The binder covered a helical surface of Csm2, a CRISPR system Cms protein from Bacteroidota, where leucine, proline and tyrosine side chains lay among lysines and an arginine.

Target: MAQPRQQDQRRGRENQPPRQWVDDFDPKWIQKGIDKTGISFCEKFGKFLKEQNLSSSQIRNVFGELKRIQMKGFESEKTAFLLLKPKMSYAVSREGKESLKELSKVFNKAYDAVDTESDNGTTHFNNLVDFMESVLAYHKAYGGK

Starting minibinder, 86 residues: MSERERKKRLLEEIRKEIERLRKNNKDIDQDDVDFMFEILDIMEKIESEDDLKSAVKLLLDIAIDNDMDKSLLELVIFLYREVFYN

In silico complex, binder last:
């Protein structure tokens, strides 16, 4: 009696570590603007975050600050932008939820793609806002049944 | 004393007090300590008074929202007061 082909379904414990959402992130979505692949990522990731029951409160705190910076002007708010990364890291460290850690990793990669020291910094920042807004929109979209 | 020297001294005093609290309270939340040091590192590089005030206000807001340990929160409040009312 073979039970067993379930070892074919063993998650990669003997293989490479499971692929994380951050591994599929592409900095060009921030540096060049989001494309169709980027939108598809935002939809799948937003859906995943909702299915993992990540509440919107932590996402909204970071996203709200992004929108505040955008409204005031990125060039005048670079200090507030610099503080977003430690803010996210601190919020994540106080939560044990794995989906928030995955969001933080994706956010940090997107954040790092913003070149604050170049003439392109505001453009990169606006693309970061667009990216995060898309993730949040899909997170909300999958919240109703 | 210059404003730059006053800021440097103030931030050094905050660092020393964090270390004192850490040594005297083994249950202190290390995540709170790590966050404080990271923010202090950023604040040391800030040249503009307006930017420093913004950073300190954000520090206070984040500390409150994340229920930072009371002794460290009191330090944040002290730092806020020194920066805004100095």
């Amino acid at each position: 009696m073979a039970q067993p082909r379930q070892q074919d379904q063993r998650r990669g414990r003997e293989n490479q570590p499971p692929r994380q959402w951050v591994d599929d992130f592409d900095p060009k979505w921030i540096q060049k603007g989001i494309d169709k692949t980027g939108i598809s990522f935002c939809e799948k990731f937003g859906k995943f975050l909702k299915e993992q029951n990540l509440s919107s409160s932590q996402i909204r705190n970071v996203f709200g600050e992004l929108k505040r910076i955008q409204m005031k002007g990125f060039e005048s708010e670079k200090t507030a932008f610099l503080l977003l990364k430690p803010k996210m890291s601190y919020a994540v460290s106080r939560e044990g939820k794995e989906s928030l850690k995955e969001l933080s990793k994706v956010f940090n990669k997107a954040y790092d793609a913003v070149d604050t020291e170049s003439d392109n910094g505001t453009t990169h920042f606006n693309n970061l806002v667009d990216f995060m807004e898309s993730v949040l929109a899909y997170h909300k979209a999958y919240g109703g049944k | 004393m210059s404003e730059r020297e006053r800021k440097k001294r103030l931030l050094e005093e905050i660092r020393k007090e964090i270390e004192r609290l850490r040594k005297n309270n083994k249950d202190i939340d290390q995540d709170d300590v790590d966050f404080m040091f990271e923010i202090l590192d950023i604040m040391e590089k800030i040249e503009s008074e307006d930017d420093l005030k913004s950073a300190v206000k954000l520090l206070l807001d984040i500390a409150i929202d994340n229920d930072m340990d009371k002794s460290l929160l009191e330090l944040v409040i002290f730092l806020y007061r020194e920066v805004f009312y100095n």

The binder's second and third helices and nearby loops faced the target from T79 to R94. All structures and binding changes here were computed predictions, not measurements. Each design was made from the template, meaning the best design up to that point, and compared with it.

## Design 1: S54T, S71R

Put simply, S54T with S71R was predicted to tighten binding. Neither serine had touched the target steadily. In helix 3, T54 now rested against target T79, plausibly through its added methyl group, while R71 in helix 4 found no lasting partner. Their effects were not separated, and both entered the template.

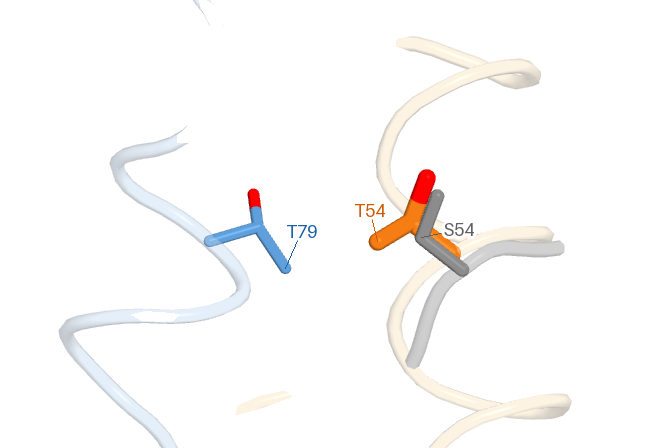
S54T beside target T79, with the old side chain gray, the new one orange and target residues blue. Dashes in these pictures mark polar contacts in a single prediction; the discussion ignores those that don't recur across predictions.

## Design 2: D32Y

For D32Y, the prediction was a large regression from the template. In helix 2, D32 had hydrogen-bonded to target Y90 and formed a salt bridge with target R94. The bulky, neutral tyrosine lost both bonds, a likely cause, and merely lay against target Y90 and S93. The binder shifted, and its L58, I62 and N66 also lost contacts.

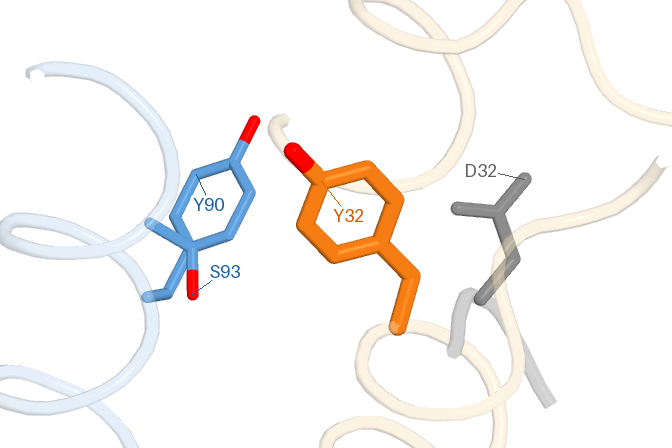
D32Y near target Y90 and S93, with the old binder laid onto the new pose.

## Design 3: F35K, D51N

The predicted affinity of the F35K, D51N variant sank far below the template's. F35 in helix 2 had covered target P86 and Y90, whereas D51 in helix 3 only grazed target T79. The variant could not be placed reliably. A charge at a nonpolar contact was the likelier culprit, though neither substitution was tested alone.

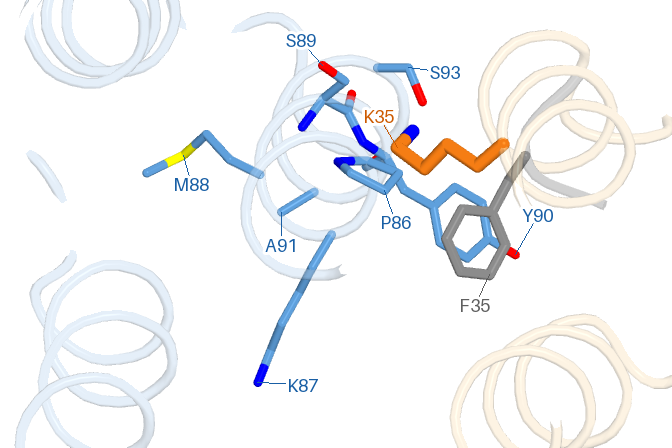
F35K laid onto the earlier pose, near target residues including P86 and Y90.

## Design 4: E38W

E38W in the binder was expected to raise affinity. The helix 2 glutamate had touched only P86 of the target, while tryptophan spread across K85, P86 and S89. Its broad ring probably buried more surface, which can include the hydrocarbon stem of a lysine. W38 was carried forward.

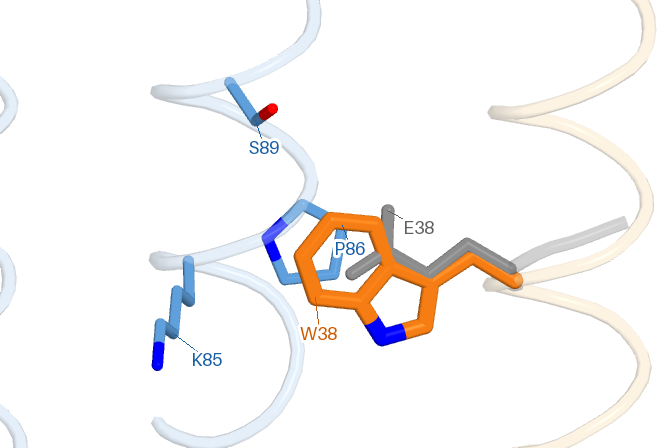
E38W with target K85, P86 and S89.

## Design 5: I39V

I39V made the modelled binder stick more tightly. In helix 2, isoleucine had reached target L83 and P86, and valine, a carbon smaller but still nonpolar, kept only L83. The contacts did not explain the gain. V39 joined the template.

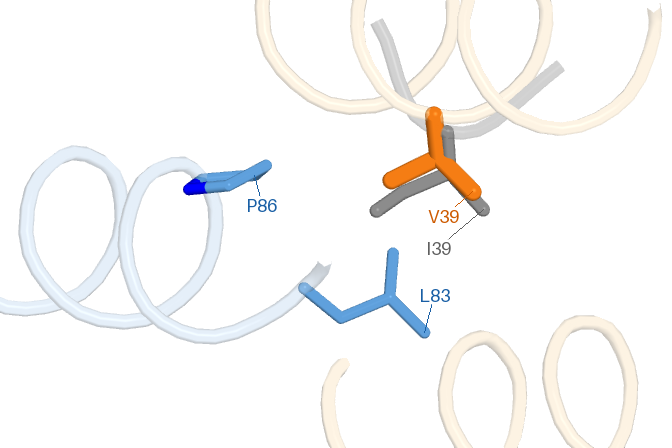
I39V with target L83 and P86.

## Design 6: D32E, A63V, N66Q

Together, D32E, A63V and N66Q marked a large computed setback. The template had held target Y90 and R94 through D32 and the helix 3 residue N66, with A63 just brushing that tyrosine. No dependable binding arrangement emerged. All three side chains grew while keeping their chemistry, suggesting little spare room here.

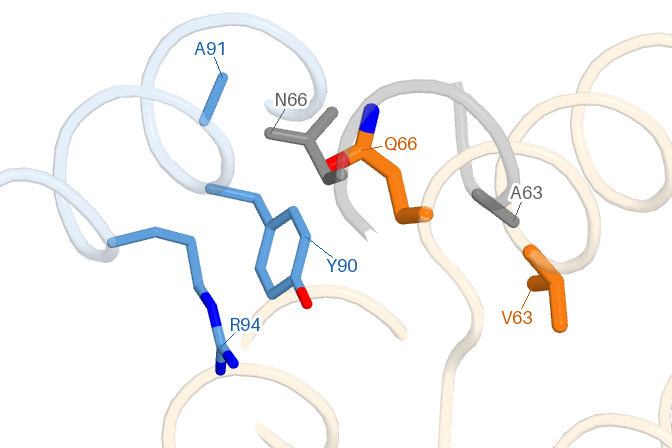
N66Q and A63V with target Y90, A91 and R94.

## Design 7: D32R, L58S, A63V

With D32R, L58S and A63V, predicted affinity fell far below the template's. The variant's position was uncertain, leaving only the old contacts as clues. Arginine reversed the charge facing target R94, serine removed the helix 3 leucine covering target A80 and L83, and valine added bulk near target Y90. Any of these could have hurt.

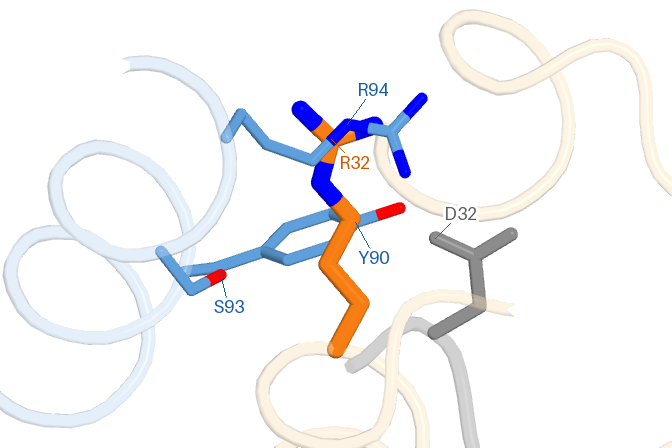
D32R laid onto the earlier pose, near target Y90, S93 and R94.

## Design 8: D51Q

D51Q was expected to leave affinity about the same. Aspartate had hardly reached target T79, whereas the longer glutamine leaned on it and formed a hydrogen bond. Such a bond may gain little if it only replaces bonds to water. The template kept D51.

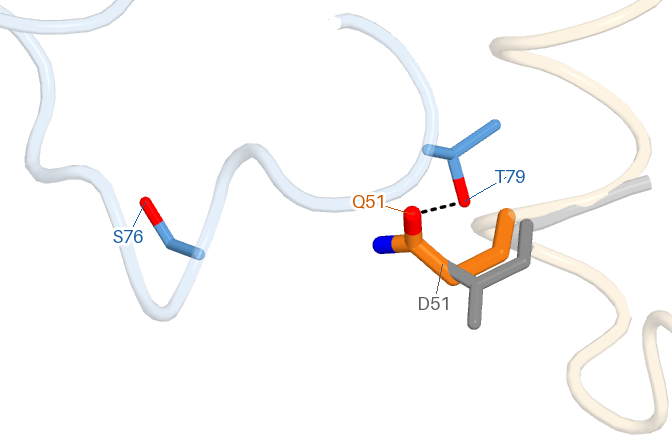
D51Q with target S76 and T79.

## Design 9: F35Y, I42Y, A55G

In short, F35Y, I42Y and A55G were predicted to loosen binding greatly. In helix 2, F35 had met target P86 and Y90, and I42 target L82 and P86. In helix 3, A55 had skimmed target T79 and L83. The variant had no trustworthy placement. The tyrosines may have crowded the interface, or glycine may have destabilized its helix.

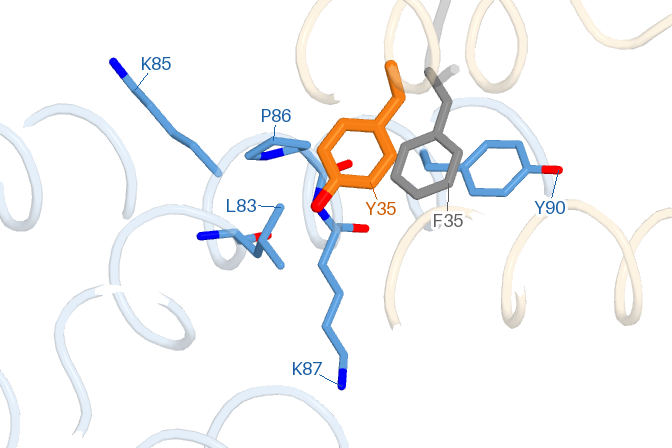
F35Y laid onto the earlier pose, near target residues including P86, K87 and Y90.

## Design 10: D31R, V39S

The computed result for D31R with V39S was a step back. In helix 2, R31 kept aspartate's contact with target S93 and added a hydrogen bond to its backbone, but pressed a positive charge against target R94. S39 nearly lost valine's contact with target L83. Repulsion, poorer nonpolar packing or both may have outweighed the new bond.

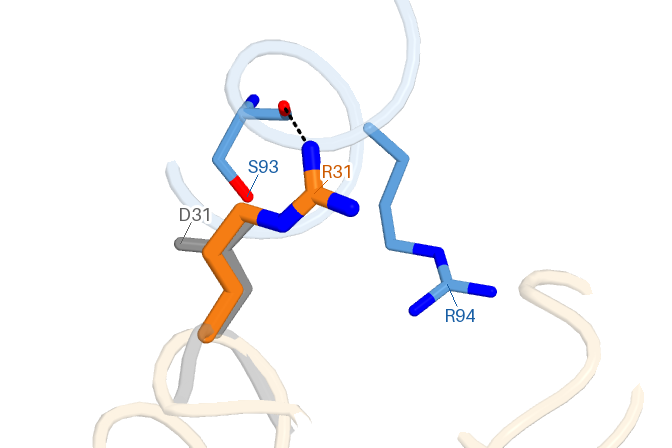
D31R with target S93 and R94.

## Design 11: N66Y

The N66Y variant's predicted affinity dropped below the template's. Tyrosine preserved asparagine's packing with target Y90 and R94 and the backbone hydrogen bond to R94. It also touched target A91 and hydrogen-bonded to target N61. These added contacts left the loss unexplained.

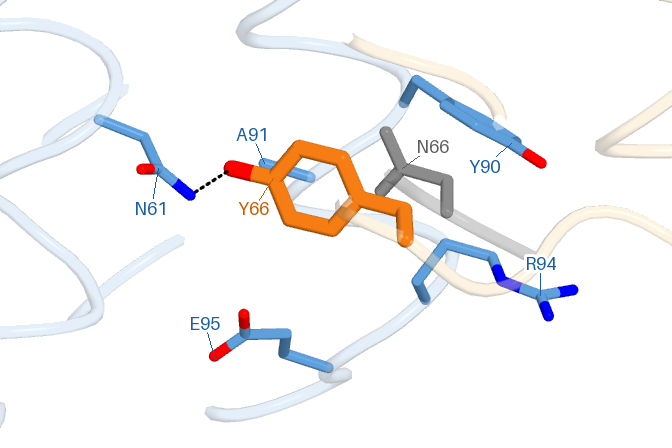
N66Y with target N61, Y90, A91, R94 and E95.

## Design 12: E12A, D31A, D67G

E12A, D31A and D67G together were expected to raise affinity. A31 settled against target Y90, whereas aspartate had met target S93. Loop position 67 kept its backbone hydrogen bond to target R94, which needed no side chain, and position 12 in helix 1 made no steady contact either way. The new nonpolar contact may have helped, but was not isolated. All three entered the template.

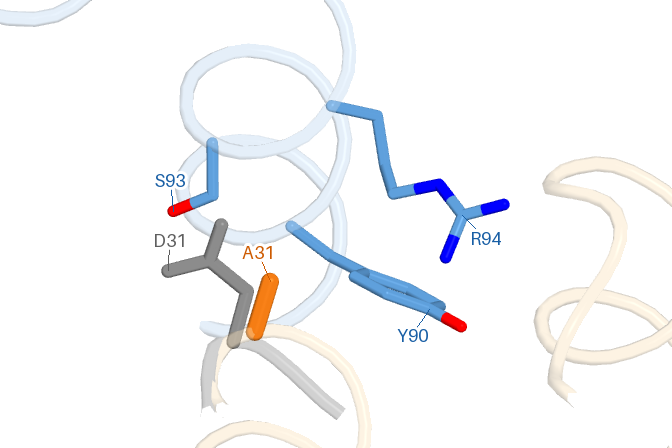
D31A with target Y90, S93 and R94.

## Design 13: D32S, L58F

D32S with L58F made the modelled binder stick far less tightly. S32 hydrogen-bonded to target Y90 and R94 but could not supply aspartate's salt bridge. F58 kept target L83 while trading A80 for E65, and binder T54 lost target T79. The missing charge or the larger ring could have been responsible.

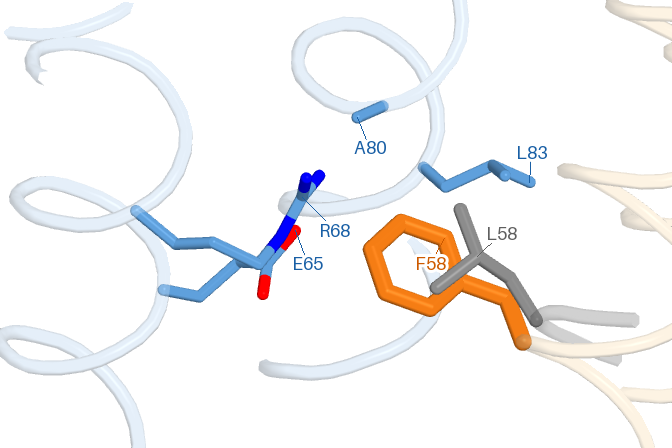
L58F with target E65, R68, A80 and L83.

## Design 14: L58N, I62K

L58N with I62K amounted to a large predicted regression. N58 still touched target L83 and hydrogen-bonded to K87, but lost A80. In helix 3, K62 met target K87 and Y90 as isoleucine had, and binder F35 also reached K87. Replacing nonpolar side chains with polar ones, including a lysine beside a lysine, was probably costly.

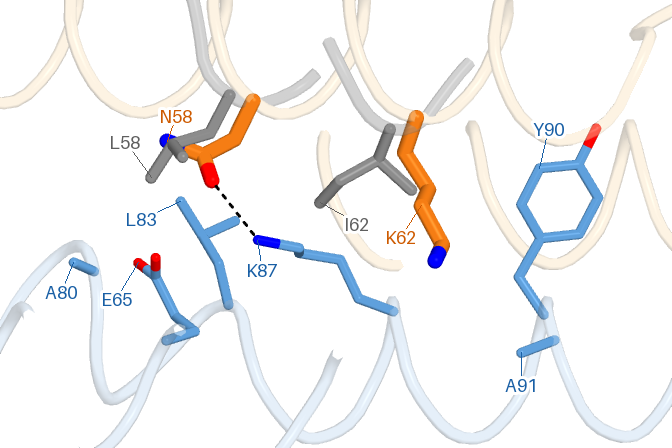
L58N and I62K with target residues including A80, L83, K87 and Y90.

## Design 15: A31S, I62L

The computed affinity of the A31S, I62L variant fell far below the template's. S31 exchanged alanine's contact with target Y90 for a hydrogen bond to target R94, and L62 kept target K87 but also left Y90. Reduced packing around that ring was a plausible cause, though the share of each substitution was unknown.

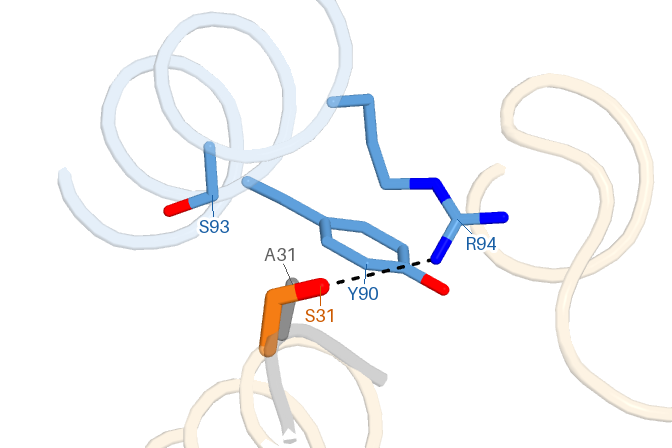
A31S with target Y90, S93 and R94.

## Design 16: D29Y, A55R, L58F

D29Y, A55R and L58F were expected to lower affinity sharply. Tyrosine removed the loop aspartate that had formed a salt bridge with target R94, while the other substitutions added bulk facing target T79, A80 and L83. No reliable complex was obtained, so lost attraction and crowding remained guesses.

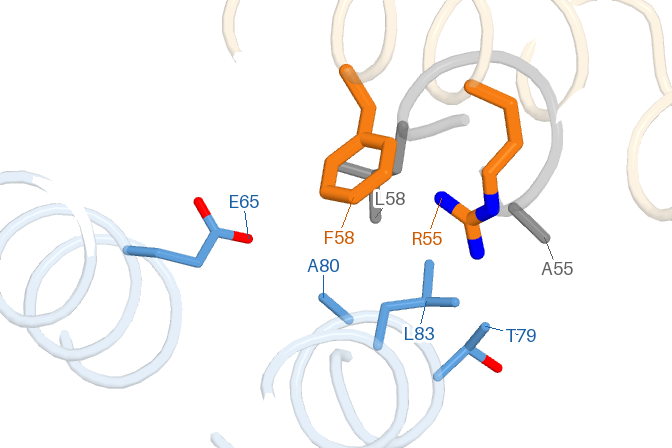
L58F and A55R with target E65, T79, A80 and L83.

## The final design

Design 12 was the best overall, carrying E12A, D31A, E38W, I39V, S54T, D67G and S71R. Its interface was modelled with confidence, and it was predicted to bind far better than the start.

Final sequence: MSERERKKRLLAEIRKEIERLRKNNKDIDQADVDFMFWVLDIMEKIESEDDLKTAVKLLLDIAIDNGMDKRLLELVIFLYREVFYN

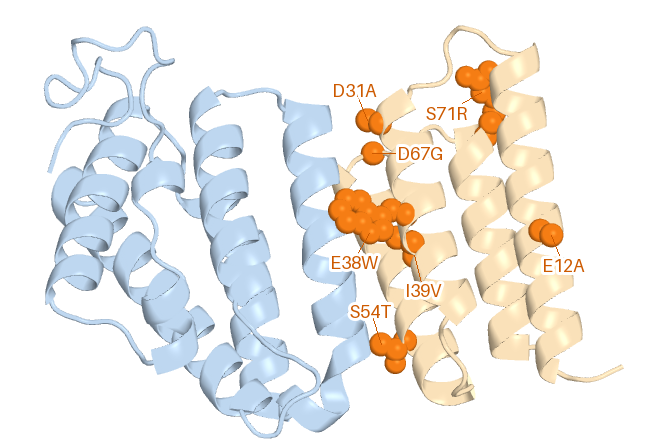
The final complex, with the target pale blue, the binder pale orange and side chains that differ from the start as orange spheres.

## What the predictions favored

Around target R94, the predictions favored aspartates at binder positions 29 and 32, with backbone hydrogen bonds from N66 and G67. Target Y90 was surrounded by binder A31, D32, F35, I62, N66 and M68. Further along, they favored a broad aromatic at binder position 38 over target K85, P86 and S89, and compact side chains, V39, I42, T54 and L58, over the target stretch from T79 to L83. Single substitutions supported D32, W38, V39 and N66, while the other preferences rested on combined substitutions or contacts alone.

The predictions argued against replacing binder D32, bringing positive charge near target K87 or R94, making binder positions 35, 39, 58 or 62 polar, and enlarging positions 42, 55, 58 or 66. New hydrogen bonds alone were a poor guide, and well-fitted nonpolar packing with the salt bridges intact fared best.